Exploring a minibinder against an AbiEi domain protein

The target is an Alphaproteobacteria transcriptional regulator with the AbiEi antitoxin domain of a type IV toxin-antitoxin system.

Target sequence, possibly a single domain: MFTDPKLGVIEGKNSGLPWDWGLTMSTPERAILEAMDELPHHESFHTLDMVFESLTTLRPRLISDLLQACQKIKVKRLFFVFADRHDHPWRKRIDPQAFNLGSGDRALIQGGKIHPRYRIMVPEEFVKPEAEHGA

Starting binder: HPKAILEKLEKDGVTIEIELEPDDDGVTVTATTNDPSRALVILIATDPDGKRSPIYSFSEDKKSVTLHVKKGFILSPLLAIR

All structures and effects described here are model predictions, and none has been checked by experiment.

Q: The starting binder is the first template, the best design so far. What does L78A do to it?

A: Predicted affinity decreases. From its strand, binder L78 rests against the target's helical A31, I32 and V51. Alanine only grazes V51, probably leaving a hydrophobic patch underfilled.

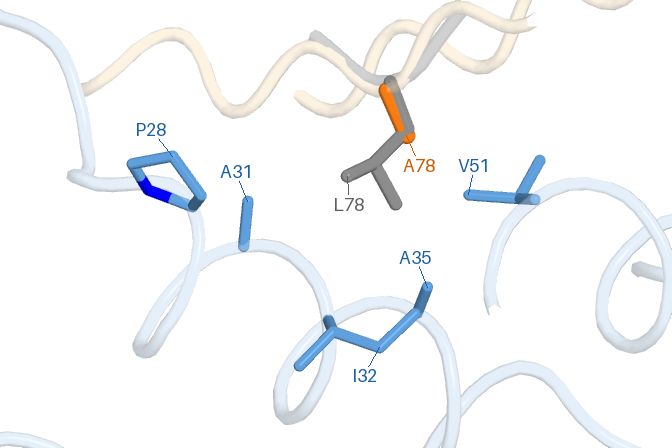
L78A near target A31, I32 and V51, with the old side chain gray, the new one orange and target residues blue. Here and below, any dashes link polar atoms that lie close in one sampled model; only those that persist from model to model count as bonds in the text.

Q: How does L6K+L75E fare?

A: It lowers predicted affinity. Lysine loses L6's contact with target M25, while E75 keeps the backbone hydrogen bonds to target T24 and S26. Both changes put charge beside nonpolar residues, so either could be responsible.

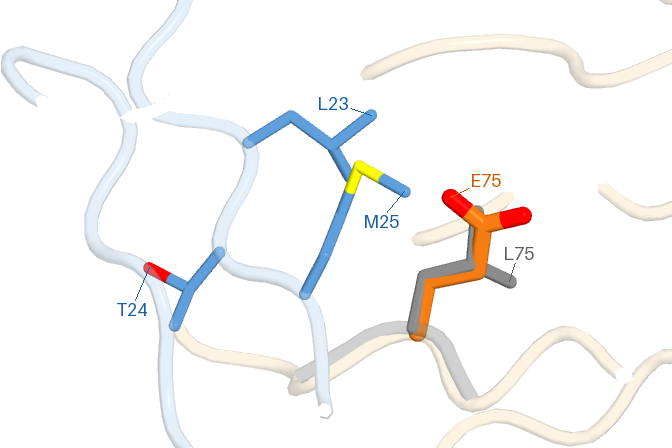
L75E beside target L23, T24 and M25.

Q: What about L6F?

A: Predicted affinity holds steady. Phenylalanine lies against target M25 as leucine does, so this strand position seems to accept either hydrophobic shape.

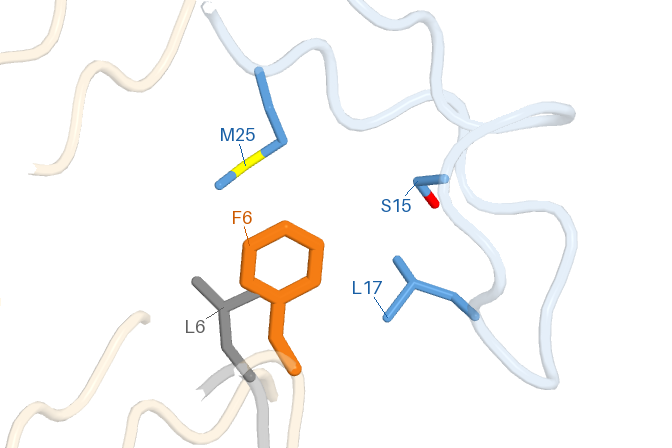
L6F near target L17 and M25.

Q: What happens with L78Y?

A: Predicted affinity decreases sharply. Tyrosine retains the contacts with target A31, I32 and V51 and adds hydrogen bonds to the backbone of the first two. Its ring may be too bulky for these bonds to compensate.

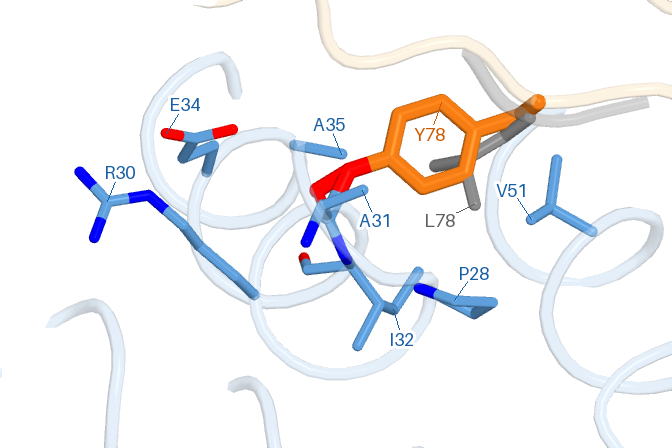
L78Y among target A31, I32 and V51.

Q: How does the loop mutant R52Q+G72D+F73R compare?

A: Predicted affinity is about the same. R52's salt bridges to target D37 and E38 give way to simple contact with E38, and its positive charge no longer sits near target K72, a possible offset. Binder positions 72 and 73 make little contact before or after.

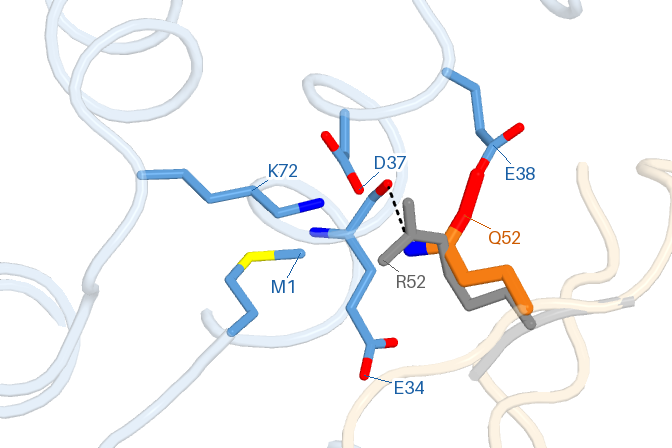
R52Q near target D37, E38 and K72.

Q: What does A80S do?

A: It leaves predicted affinity essentially unchanged. Serine, still small, preserves alanine's contact with target V51.

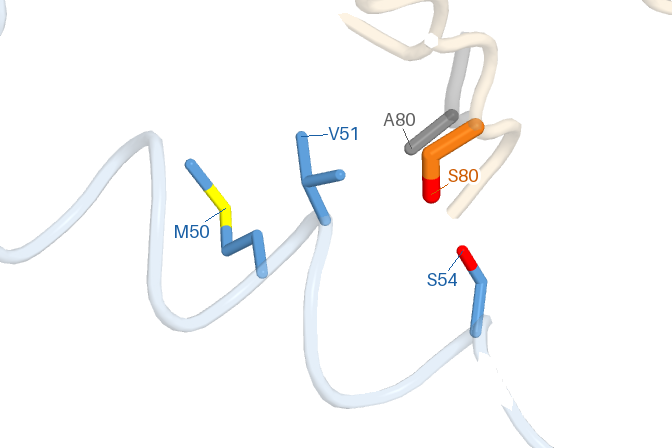
A80S beside target M50, V51 and S54.

Q: And L78I?

A: There is no appreciable shift in predicted affinity. Isoleucine gives up target V51 but keeps A31 and I32, suggesting that an aliphatic side chain of leucine's size is enough.

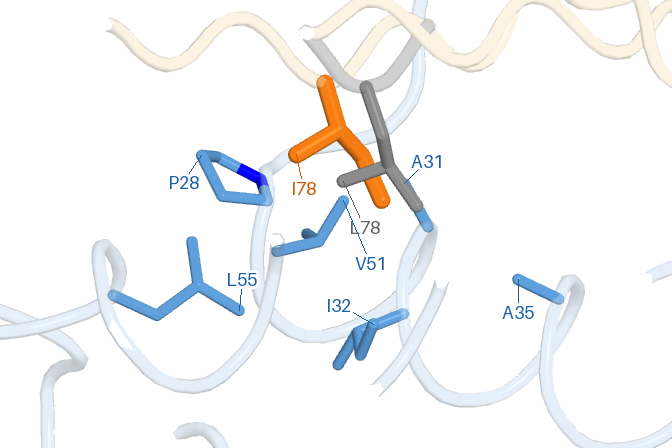
L78I among target A31, I32 and V51.

Q: What follows from S76P?

A: A large decrease in predicted affinity. Binder S76 hydrogen-bonds to target S26 and E34, whereas proline merely touches S26. It has no hydroxyl and may also distort the strand next to L75's backbone bonds.

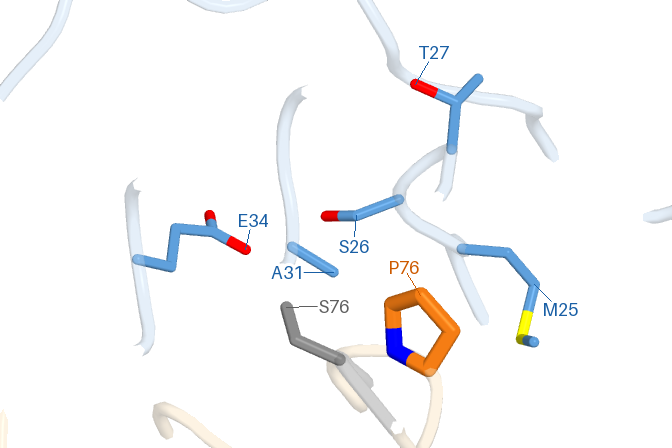
S76P near target S26, A31 and E34.

Q: How does L78F fare?

A: Predicted affinity decreases steeply, although phenylalanine meets the same target residues as leucine: A31, I32 and V51. Since tyrosine behaves alike, the likely problem is the ring rather than the hydroxyl.

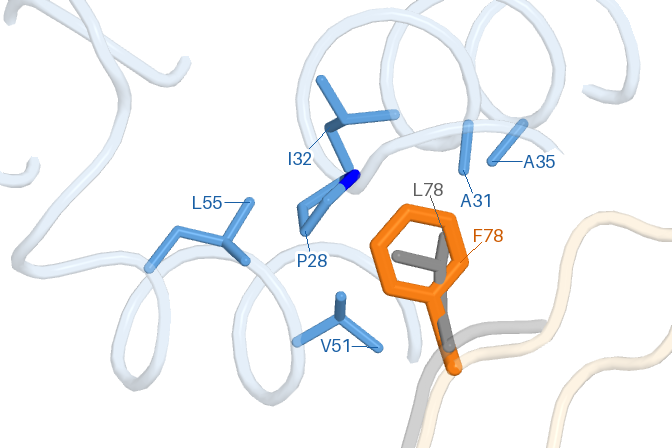
L78F among target A31, I32 and V51.

Q: What is the effect of L20F+S76K?

A: Predicted affinity decreases. On its strand, F20 keeps target L17 and L23 and trades W21 for W19 and M25. K76 replaces serine's hydrogen bonds with a salt bridge to target E34. Losing those bonds may be the cost, but neither change is tried alone.

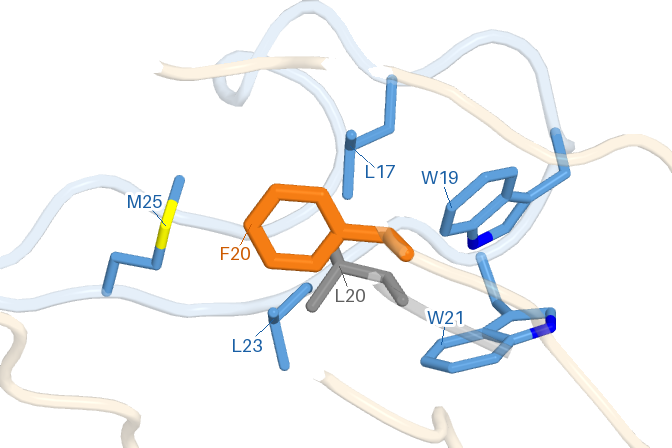
L20F near target L17, W19, W21, L23 and M25.

Q: What about L40V?

A: Predicted affinity increases, and this mutant becomes the template. The strand residue shifts from target T47 and M50 to M50 and V51. A shorter side chain may sit more comfortably against that helix.

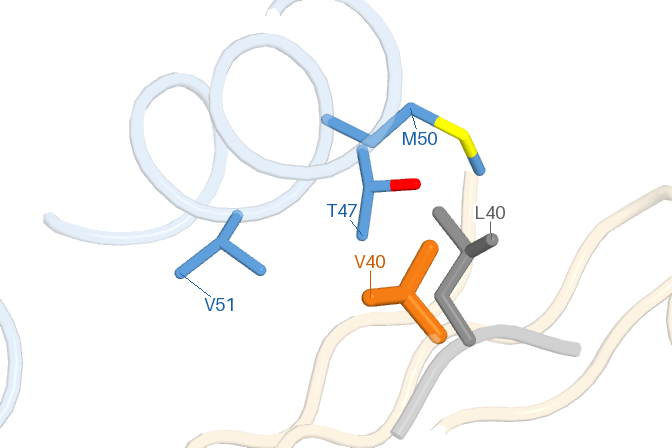
L40V facing target T47, M50 and V51.

Q: How does I74T+L79A compare with this template?

A: It increases predicted affinity, so both changes carry forward. T74 keeps target T24 and M25 but loses V9, and position 79 only brushes target S54 either way. Binder I42 gains target A35, while V40 swaps V51 for T47. These small shifts offer no clear explanation.

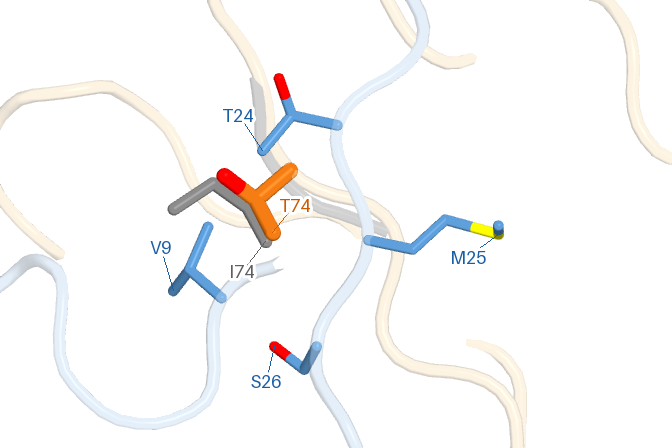
I74T near target V9, T24, M25 and S26.

Q: What does L75M+L78Q+A80D do?

A: Predicted affinity decreases greatly. M75 preserves leucine's contacts, but Q78 loses target P28 and I32, and D80 settles against target S54. An amide and a charge beside the hydrophobic patch around target V51 are plausible causes.

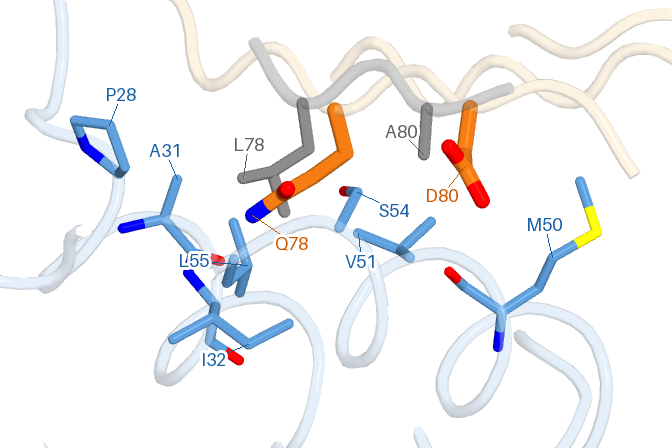
L78Q and A80D near target P28, I32, V51 and S54.

Q: And E21D+F73W+A80D?

A: The decrease in predicted affinity is large. D21 loses a faint contact with target W21, W73 only skims target T24, and D80 again meets S54. Binder A4, L20 and P22 all lose target W21. A80D, shared with the previous mutant, is suspect but never isolated.

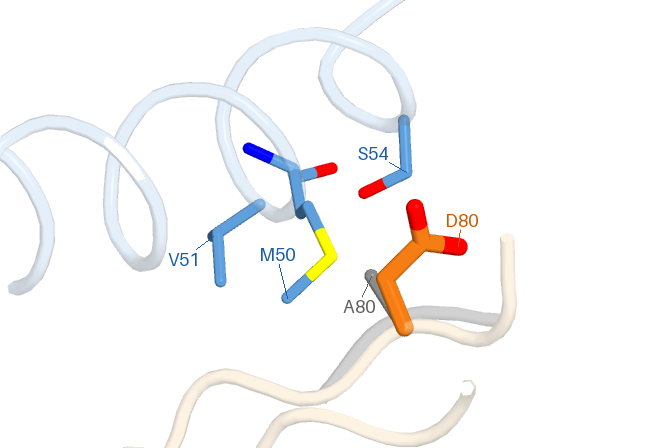
A80D beside target M50, V51 and S54.

Q: What happens with P77D?

A: Predicted affinity stays level. Proline hardly reaches target S26 and A31, and aspartate hardly reaches M25 and A31, so the position appears peripheral.

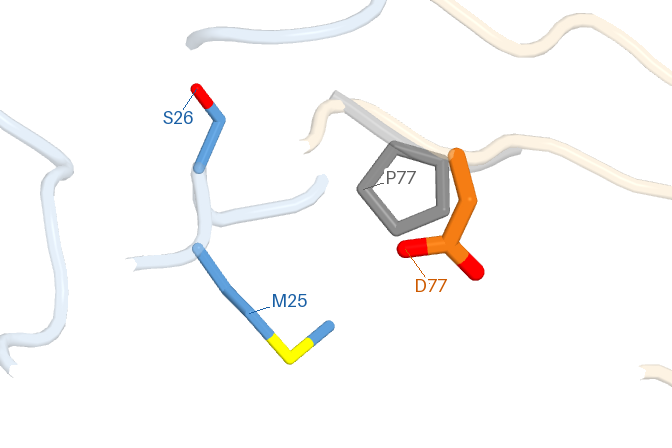
P77D near target M25 and S26.

Q: What about H1N+S37A?

A: Predicted affinity barely moves. Neither binder loop position has a stable target contact before or after.

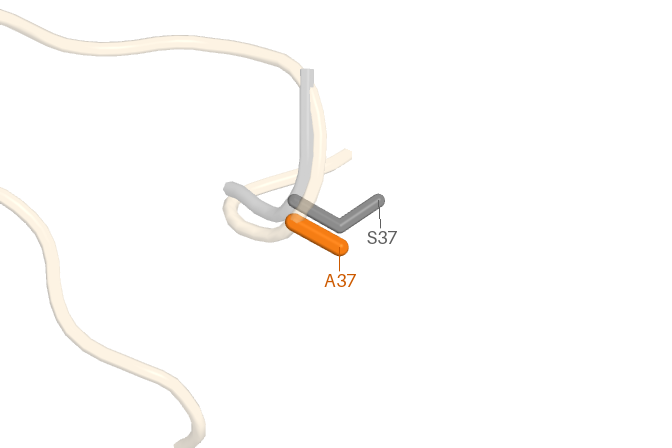
S37A, with no target residue close enough to draw.

Q: How does L20E+S76T+P77N fare?

A: Predicted affinity decreases substantially, and the binder shifts on the target. E20 loses leucine's contacts with target L17, W21 and L23. T76 loses the hydrogen bonds to target S26 and E34, which N77 takes over. The charge at 20 and the rearranged bonds may both contribute.

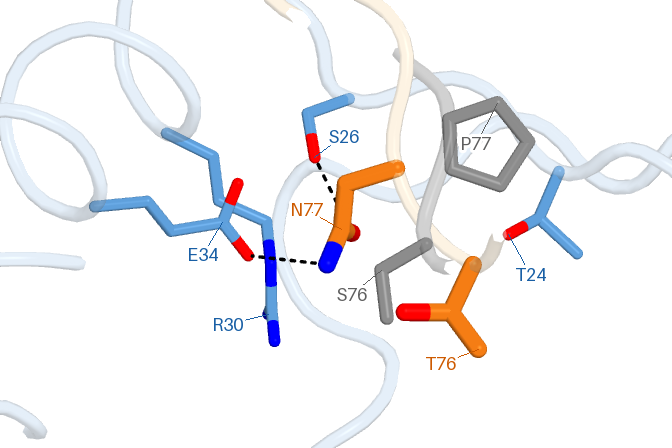
S76T and P77N near target S26 and E34, with the old binder laid onto the new pose.

Q: What is the effect of V40A+I55V+P77A?

A: Predicted affinity increases, making this the template. A40 keeps target M50 but releases T47, loop residue V55 keeps target E38 and exchanges E43 for H42, and A77 makes no stable contact. Binder I42 gains target L48 and V51, and binder S57 hydrogen-bonds to E43. Smaller side chains may let their neighbors approach, though no single change can be credited.

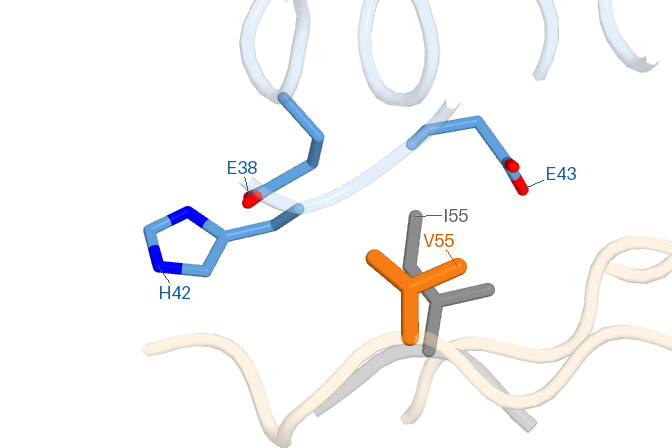
I55V near target E38, H42 and E43.

Q: What does K71M do?

A: Predicted affinity is roughly unchanged, and the template stays. Either side chain at this loop position only grazes target W21.

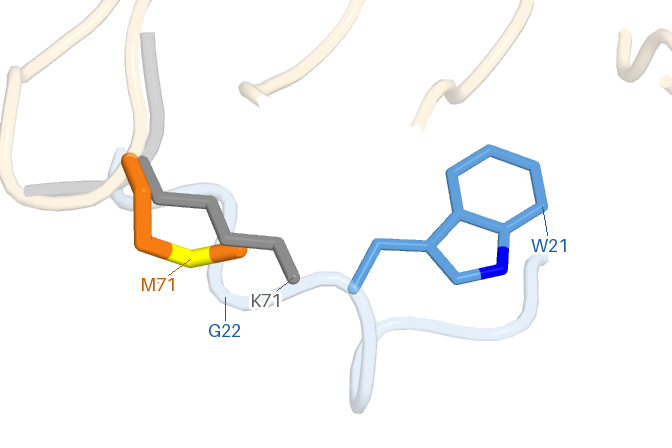
K71M near target W21 and G22.

The best design carries L40A+I55V+I74T+P77A+L79A. Its interface is confidently modelled, and its predicted affinity is far higher than the starting binder's.

Final binder: HPKAILEKLEKDGVTIEIELEPDDDGVTVTATTNDPSRAAVILIATDPDGKRSPVYSFSEDKKSVTLHVKKGFTLSALAAIR

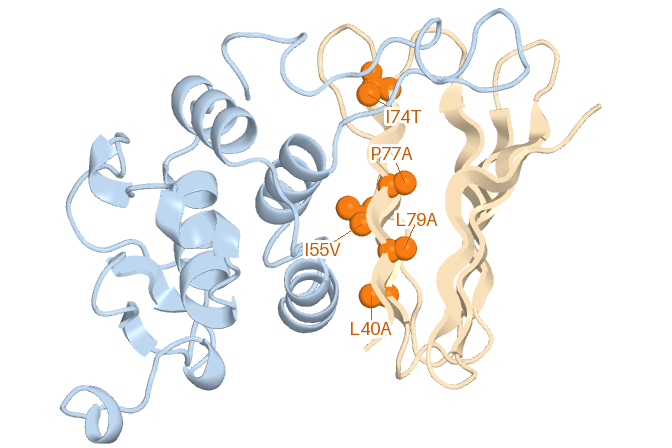
The final complex, with the target pale blue, the binder pale orange and side chains that differ from the start as orange spheres.

The predictions favor a binder strand that pairs with target T24 and S26 through the backbone of position 75, offers serine at 76 to target S26 and E34, and fills the patch around target A31 and I32 with leucine or isoleucine at 78. Hydrophobic residues at binder 6, 20 and 75 cover the target's L17, L23 and M25, while binder I42 lies against its helices. Small side chains are favored at 40, and alanine or serine suits 80. Binder R52 forms salt bridges but appears replaceable.

The predictions argue against alanine or aromatic rings at 78 and proline at 76. With less certainty, because these changes occur only in combinations, they also disfavor charges at 6, 20, 75 and 80, glutamine at 78, and lysine or threonine at 76.